The starting design was an antibody Fv modelled against a largely helical face of a STAS domain-containing protein from Thalassotalea euphylliae. All structures and binding effects described here are computed estimates, plausible but unmeasured.

Target sequence: MSTSSAILNVAHGKFQLAIEDDILSIVLRGEANEQSAAKYIDCVATQVNKLSHKPFGILIDTSGFRGATPGAFEVSNRYNKQLLNMPSFAGKAVVCSPSTSAIYNISVAQQQHAQQQVEQGLQKQFNDTASASQWLRQQIIERY

Starting design: VH: QVQLQQSGAELVRPGTSVKISCKASGYNLTYAFIGWVKQRPGHGLEWIGDILLKTGYENYNEKFKGKATLTADTSSSTAYMQLSSLTSEDSAVYFCATEYRGNDYWGQGTTLTVSS VL: DIQMTQSSSSFSVSLGDRTTITCKASEDVYGMVAWFQQKPGNAPRLLISGADNLQTGVPSRFSGSGSGKDYTLSITSLQTEDVATYYCQQYFDYPRTFGGGTKLEIK

Predicted starting complex, target first:
Amino acid sequence: MSTSSAILNVAHGKFQLAIEDDILSIVLRGEANEQSAAKYIDCVATQVNKLSHKPFGILIDTSGFRGATPGAFEVSNRYNKQLLNMPSFAGKAVVCSPSTSAIYNISVAQQQHAQQQVEQGLQKQFNDTASASQWLRQQIIERY
Amino acid sequence: QVQLQQSGAELVRPGTSVKISCKASGYNLTYAFIGWVKQRPGHGLEWIGDILLKTGYENYNEKFKGKATLTADTSSSTAYMQLSSLTSEDSAVYFCATEYRGNDYWGQGTTLTVSS
Amino acid sequence: DIQMTQSSSSFSVSLGDRTTITCKASEDVYGMVAWFQQKPGNAPRLLISGADNLQTGVPSRFSGSGSGKDYTLSITSLQTEDVATYYCQQYFDYPRTFGGGTKLEIK
């Protein structure tokens, strides 16, 4: 498999995308607004469309994430609900530090679709990338 | 190969209910969503809703809540759509469909005729 | 609901010519657009997903493009087997919605 990666800078925040072993890895940095969230969804949806021929996972590293406006969460949640309906989507692993876990959990609790992903075993939190990747690889195998 | 087989055509009276089946085969579709689409002559395509075979998790077009009820039998890989309180507006061809590895697969369609 | 508008209900096109079918969404759908082909008596067939991803087994004369609210399906070198009705669909948000369809006919 060829290695591929993308780095995209947005007006109010930074994110990086990379693909390895059918996992789309995302690093979030800074704050997001509606404009930066739209760019983020464009980039993510493009990569997901390329991955969706096989089971795939998403790994999100939120250690540098500082929050988002309500409009940014709205755009993201509309897209995230669609992931529940993608049969090749195996799950989303969220890597948090202790301090960002609380911020992320509060944000998730405000949004019904994110709660549904957790309840269906499609989303899980981790303290490190290695554990997150291991879980995703197992989820991918179960979709085969 | 992935196949979706729907139950046969139905001729029913107004005010009754009908249940259309969609049996999936060809590989493990446990994690698949089975979607349902309505097509009346001259009216194009309308998405009714979908259901996850593994858990029975449902999504509905609000327009069809109360009209359509989706269920699934995971052990037989079969999805069902029940249409209630039938009127002539419910006369249509109904398709089930699923997606596997980026390709779509459709049932053959079930023609429903609601006639007094 | 996100409305998908196909401005033409039908086109008449000569064999071998290029044609373009357009679809406009009532709000941004972020490239989450599919195109379906349907021939009389048959179920729809997916041609394009993600606005521009050609499905396996679909002839290369089909292509898709677009962003934001505006999406197109193009057919180059039209063949007799391309006579069908074509539907766009957005799948960015619920409910998934189809355009009204565009019937493609040969002159």
């Amino acid at each position: 498999m060829s290695t591929s990666s993308a780095i995209l800078n947005v007006a109010h925040g930074k994110f990086q995308l990379a693909i390895e072993d059918d996992i789309l890895s995302i690093v979030l940095r800074g704050e997001a607004n509606e404009q930066s969230a739209a760019k983020y969804i464009d980039c993510v949806a493009t990569q997901v469309n390329k991955l969706s021929h096989k089971p795939f996972g998403i790994l999100i590293d939120t250690s540098g994430f500082r929050g988002a406006t309500p409009g940014a969460f709205e755009v993201s949640n509309r897209y995230n609900k669609q992931l529940l309906n993608m049969p090749s989507f195996a799950g989303k692993a969220v890597v948090c530090s202790p301090s960002t876990s609380a911020i992320y959990n509060i944000s998730v609790a405000q949004q019904q679709h994110a709660q549904q992903q957790v309840e269906q075993g499609l989303q899980k939190q981790f303290n490190d990338t290695a554990s997150a990747s291991q879980w995703l690889r197992q989820q991918i195998i179960e979709r085969y | 190969q992935v196949q979706l087989q729907q139950s046969g055509a139905e001729l029913v009276r107004p005010g009754t209910s009908v249940k259309i089946s969609c049996k999936a085969s060809g590989y493990n579709l446990t994690y698949a969503f089975i979607g349902w689409v309505k097509q009346r002559p001259g009216h194009g395509l309308e998405w009714i809703g979908d259901i996850l075979l593994k858990t029975g998790y449902e999504n509905y077009n609000e327009k069809f809540k109360g009209k359509a009820t989706l269920t699934a039998d995971t052990s037989s890989s079969t999805a069902y759509m029940q249409l209630s309180s039938l009127t002539s507006e419910d006369s249509a061809v109904y398709f089930c469909a699923t997606e596997y590895r980026g390709n779509d697969y459709w049932g053959q369609g079930t023609t429903l005729t609601v006639s007094s | 609901d996100i409305q998908m508008t196909q401005s033409s209900s039908s086109f008449s096109v000569s064999l071998g010519d290029r044609t373009t079918i357009t679809c406009k969404a009532s709000e941004d759908v972020y490239g989450m657009v599919a195109w379906f082909q349907q021939k009389p008596g048959n179920a729809p067939r997916l041609l394009i997903s993600g606005a521009d991803n050609l499905q396996t087994g679909v002839p290369s004369r089909f292509s898709g493009s677009g962003s934001g609210k505006d999406y197109t399906l193009s057919i180059t070198s039209l063949q007799t087997e391309d006579v069908a009705t074509y539907y766009c669909q957005q799948y960015f948000d619920y409910p998934r919605t189809f355009g009204g369809g565009t019937k493609l006919e040969i002159k």

With each chain numbered sequentially, heavy-chain F33, Y57 and N59 gathered around target L84 and N85, while heavy-chain Y31 reached target R143. Light-chain M32, F92 and Y94 lay along the target helix from R78 to N85, and light-chain E27 and D93 formed salt bridges with target R78. This design was the initial reference, the best so far, from which variants were made and against which they were judged.

The first variant combined heavy-chain Y57R with light-chain M32W/Y94V. On the target, Y57 had touched L84, Q116 and Q120; M32 had touched Y79 and Q82; and Y94 had touched K81, Q82 and N85. Predicted binding was reduced, and the complex could not be modelled reliably. A rigid tryptophan may have fitted poorly in place of flexible methionine, although its effect was not isolated.

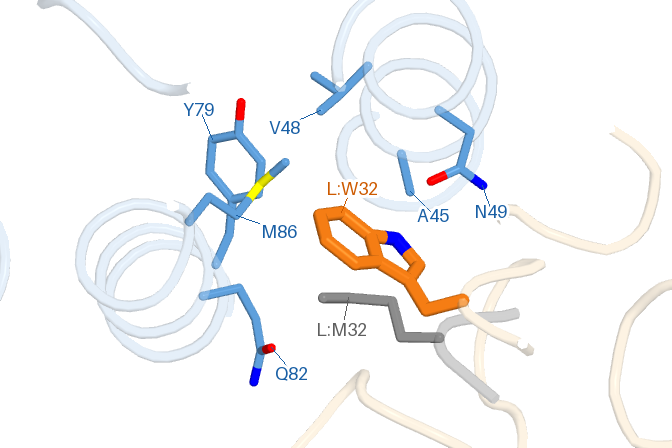
Light-chain M32W near target Y79, Q82 and M86, with the old side chain gray, the new one orange and target residues blue. Here and below, any dashes link polar atoms that lie close in one sampled model; the text follows the consensus of the predictions, so the two can differ.

Heavy-chain Y57R was then tried alone, removing the CDR-H2 tyrosine that rested against target L84 and Q120 and hydrogen-bonded to target Q116. This variant was predicted to bind more tightly and became the reference. Arginine kept the L84 contact and formed hydrogen bonds to the L84 backbone and target N85, suggesting that a long hydrogen-bond donor suited this helix end. The earlier loss therefore probably involved the light-chain swaps.

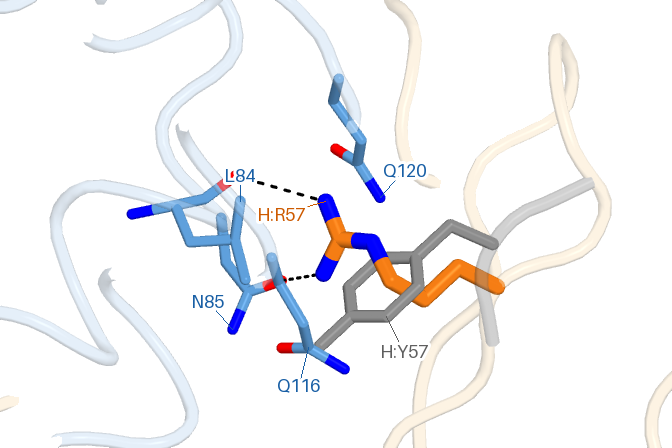
Heavy-chain Y57R beside target L84, N85, Q116 and Q120.

Heavy-chain Y31V/E99L replaced a tyrosine lying against target R143 and a glutamate that grazed target P87. Predicted affinity decreased sharply, leaving no dependable binding geometry. Valine may have been too short to replace the ring against arginine, or the glutamate may have supported the shape of CDR-H3.

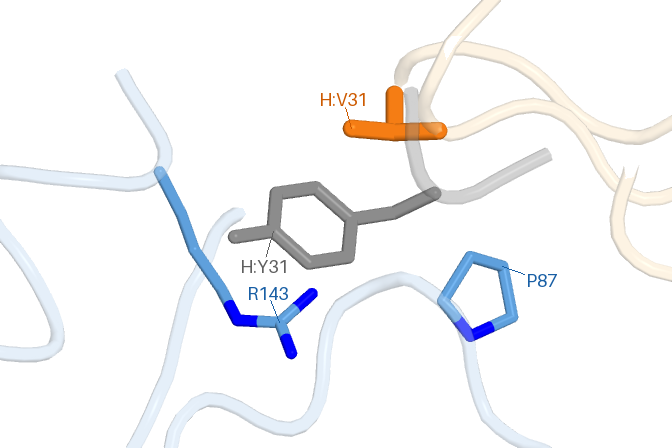
Heavy-chain Y31V, superimposed on the reference pose, near target P87 and R143.

Heavy-chain E99Q was paired with light-chain Y91F. Both original residues were marginal contacts, E99 with target P87 and Y91 with target N49 and Q82. The pair underperformed in silico, and its placement was uncertain. Such faint contacts did not explain the loss; the missing charge or hydroxyl may have mattered within the antibody.

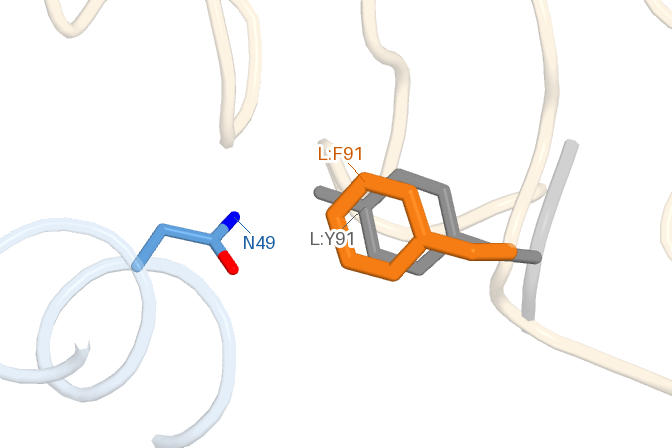
Light-chain Y91F near target N49.

Light-chain G31L/N53R altered two partners of target N49: G31 had hydrogen-bonded to it through the glycine backbone, and N53 had bonded to the N49 backbone. Predicted binding was greatly improved, and both swaps entered the reference. Leucine lay against N49, while arginine kept the backbone bond and reached target H53. Heavy-chain G102 gained a backbone-to-backbone bond with H53, heavy-chain F33 met target P87, and light-chain Y30 exchanged target D42 for A45. Broader coverage around N49 and H53 probably outweighed the loss of the heavy-chain R57 and N59 bonds to target N85, though neither swap could be credited alone.

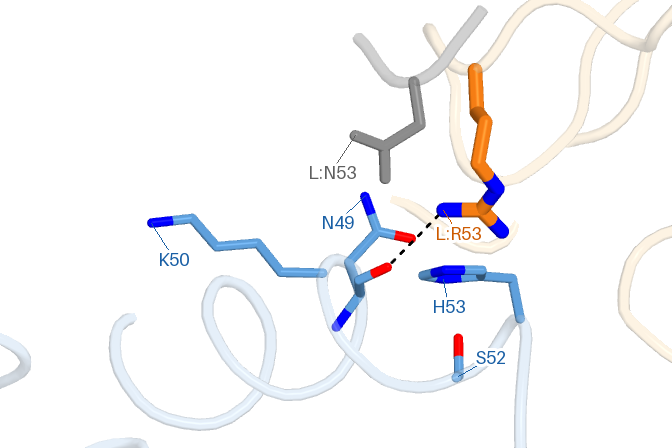
Light-chain N53R beside target N49, K50, S52 and H53.

Heavy-chain R57S came with light-chain Y30L. R57 now only brushed target L84, N85 and Q120, whereas Y30 lay across target I41, A45 and Y79. The variant was far inferior by the score. Serine scarcely reached Q120, leucine retained only Y79, and light-chain L31 and F92 lost their respective contacts with target N49 and Q82. Leucine probably could not span two helices as the aromatic ring had, although shortening R57 may also have contributed.

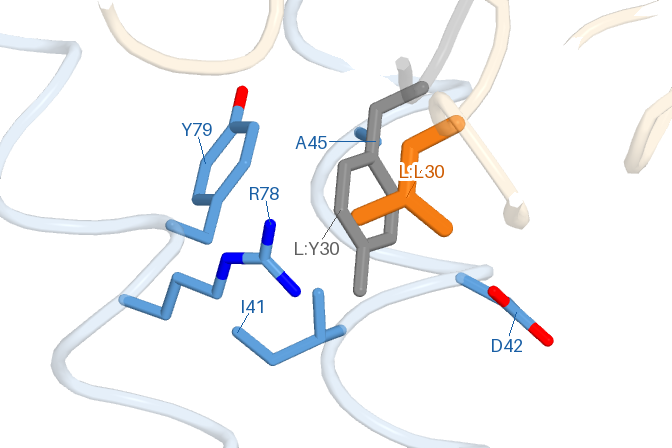
Light-chain Y30L among target I41, A45 and Y79.

In light-chain D28M/Y30L/L31T, the swaps fell on CDR-L1. The D28 backbone had bonded to target R78, Y30 had covered target I41, A45 and Y79, and L31 had touched target N49. This variant was predicted to bind much more weakly, and no trustworthy pose emerged. A second large loss involving Y30L strengthened the case for tyrosine without isolating it.

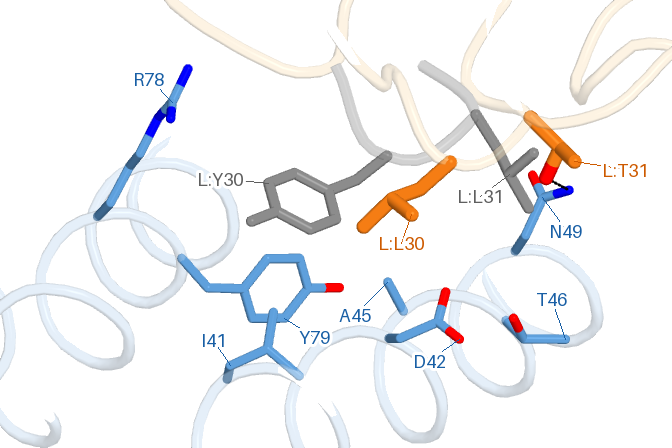
Light-chain Y30L/L31T near target I41, A45, N49 and Y79.

The single swap heavy-chain F33L replaced a ring that rested on target P87. Predicted affinity decreased. Leucine still touched P87, but a hydrogen bond from heavy-chain N28 to the target Y144 backbone disappeared. Aromatic faces often stack favorably on proline, so leucine may have made a poorer version of the same contact.

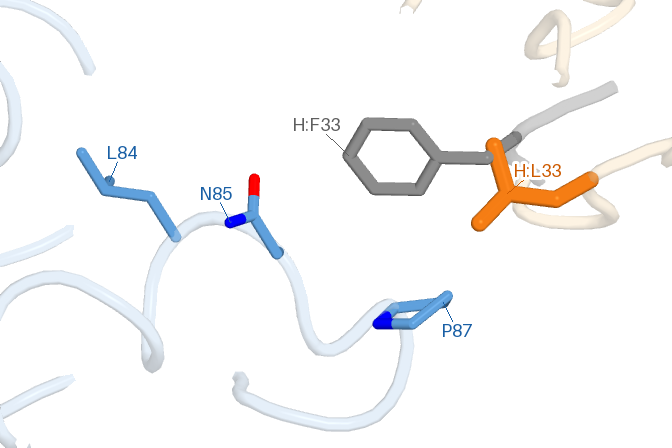
Heavy-chain F33L beside target L84, N85 and P87.

Heavy-chain T55N was combined with light-chain D93E/Y94P. T55 had no consistent target partner, D93 hydrogen-bonded to target Q82, and Y94 leaned on target N85. The combination outperformed the reference in silico and replaced it. E93 stayed against Q82 and formed a salt bridge with target R78, while heavy-chain N59 regained its bond to N85. N55 and P94 made only glancing contacts. The longer acid may have reached R78 more easily, and proline may have steadied CDR-L3, but their contributions were not separated.

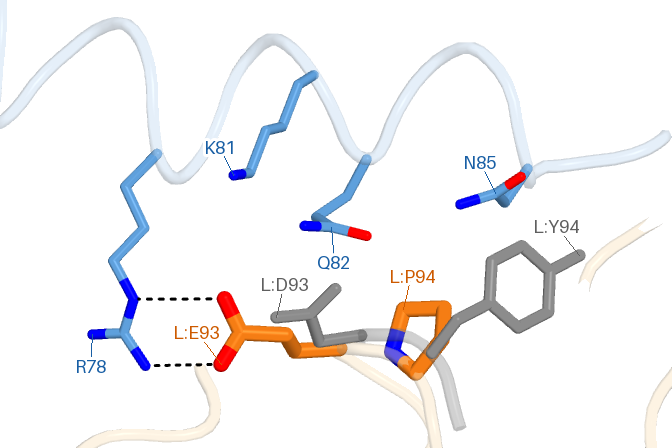
Light-chain D93E/Y94P along target R78, K81, Q82 and N85.

Light-chain D28R/G50S changed an aspartate that now lacked a stable target contact and a glycine whose backbone bonded to target N49. Predicted binding was essentially unchanged, so the reference stayed. Arginine formed a salt bridge with target D42, and serine settled against N49. Light-chain Y30 gained a backbone bond to N49 as light-chain L31 lost contact with it. The gains and losses may have cancelled, and exposed salt bridges often contribute little.

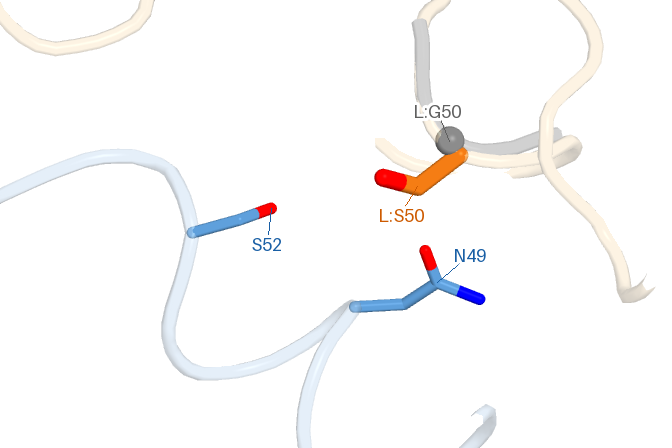
Light-chain G50S near target N49 and S52.

Heavy-chain F33Q/R57L removed the ring on target N85 and P87 and the arginine that now hydrogen-bonded to target Q120 and the L84 backbone. By the score, the variant was inferior. Glutamine retained P87 and leucine retained L84, but the arginine's bonds were gone. Although heavy-chain N55 picked up a bond to Q120, heavy-chain K54 came near the likewise positive target R143. Lost aromatic packing, lost hydrogen bonds and charge repulsion were all plausible causes.

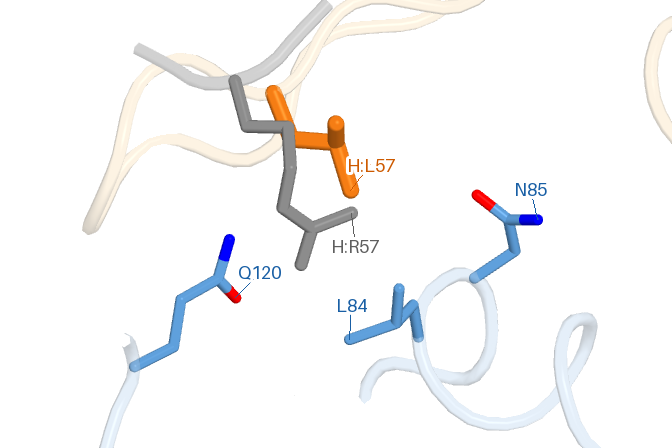
Heavy-chain R57L beside target L84, N85 and Q120.

Heavy-chain G102D and light-chain G50N added side chains to glycines whose backbones bonded to target H53 and N49, respectively. Together they reduced predicted binding. Each new residue touched the same partner but lacked the backbone bond. Glycine's small size probably allowed a close approach that these larger residues disturbed.

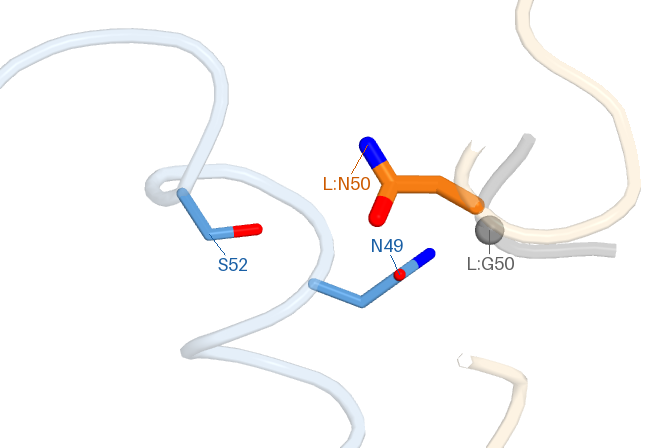
Light-chain G50N near target N49 and S52.

Heavy-chain Y100K/R101H changed neighbors in CDR-H3, where Y100 had no persistent target contact and R101 lay against target Y144. The variant performed about equally in silico and was not carried forward. Lysine skimmed target R143 and Y144, histidine met target P55, and heavy-chain Y31 gained contact with target E142. This stretch of the loop apparently tolerated an exchange of contacts.

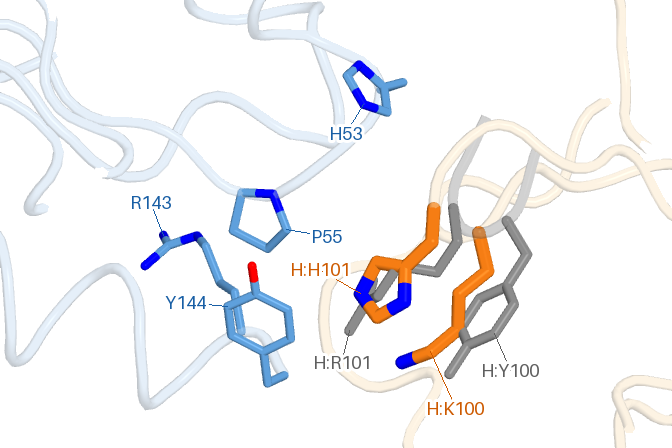
Heavy-chain Y100K/R101H among target H53, P55, R143 and Y144.

Heavy-chain R101L was joined with light-chain E27Q/G50D. R101 had touched target Y144, E27 had formed a salt bridge with target R78, and the G50 backbone had bonded to target N49. Predicted affinity decreased steeply, and the model was too uncertain to assign new contacts. Neutralizing E27 or crowding a charge against N49 could have been responsible, as could the loss of R101.

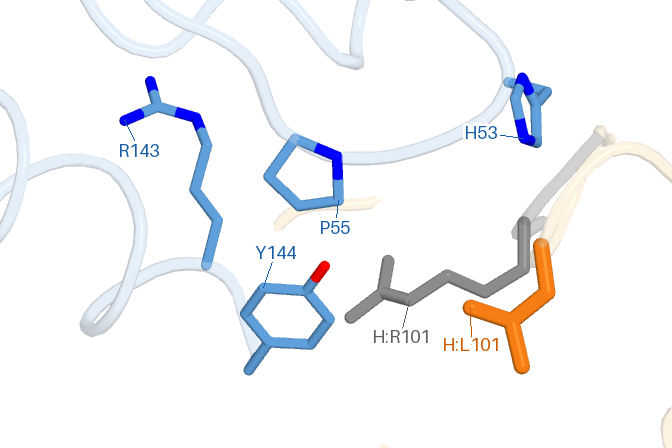
Heavy-chain R101L, superimposed on the reference pose, near target H53, P55, R143 and Y144.

The best design overall carried heavy-chain T55N/Y57R and light-chain G31L/N53R/D93E/Y94P. It was predicted to bind much more tightly than the starting design, with a confidently modelled interface.

Final design: VH: QVQLQQSGAELVRPGTSVKISCKASGYNLTYAFIGWVKQRPGHGLEWIGDILLKNGRENYNEKFKGKATLTADTSSSTAYMQLSSLTSEDSAVYFCATEYRGNDYWGQGTTLTVSS VL: DIQMTQSSSSFSVSLGDRTTITCKASEDVYLMVAWFQQKPGNAPRLLISGADRLQTGVPSRFSGSGSGKDYTLSITSLQTEDVATYYCQQYFEPPRTFGGGTKLEIK

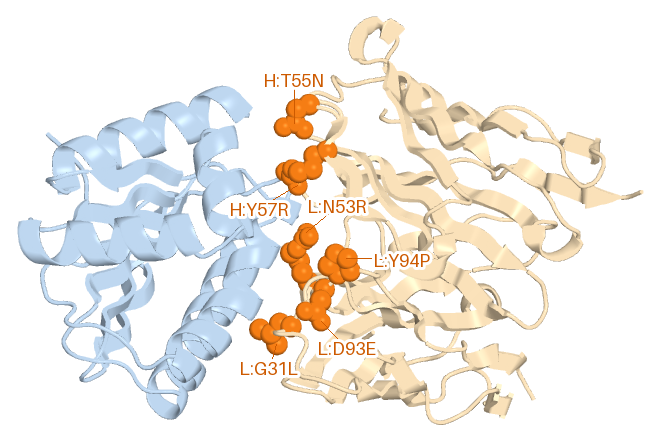
The final complex, with the target pale blue, the binder pale orange and side chains that differ from the start as orange spheres.

Against this target, the predictions favored aromatic packing: light-chain Y30 across target I41, A45 and Y79, light-chain F92 on target R78, Y79 and Q82, heavy-chain F33 on target N85 and P87, and heavy-chain Y31 against target R143. They also favored a long donor, heavy-chain R57, at the target L84 backbone, and acidic light-chain E27 and E93 beside target R78. Around target N49 and H53, the preferred arrangement combined hydrophobic light-chain L31 and long, polar light-chain R53 with backbone bonds from light-chain G50 and heavy-chain G102.

The predictions argued against removing the rings at light-chain 30 or heavy-chain 31 and 33, neutralizing heavy-chain E99, or placing asparagine or aspartate at light-chain 50. Only the preferences at heavy-chain 33 and 57 were tested by single swaps; the others were inferred from combined swaps or modelled contacts.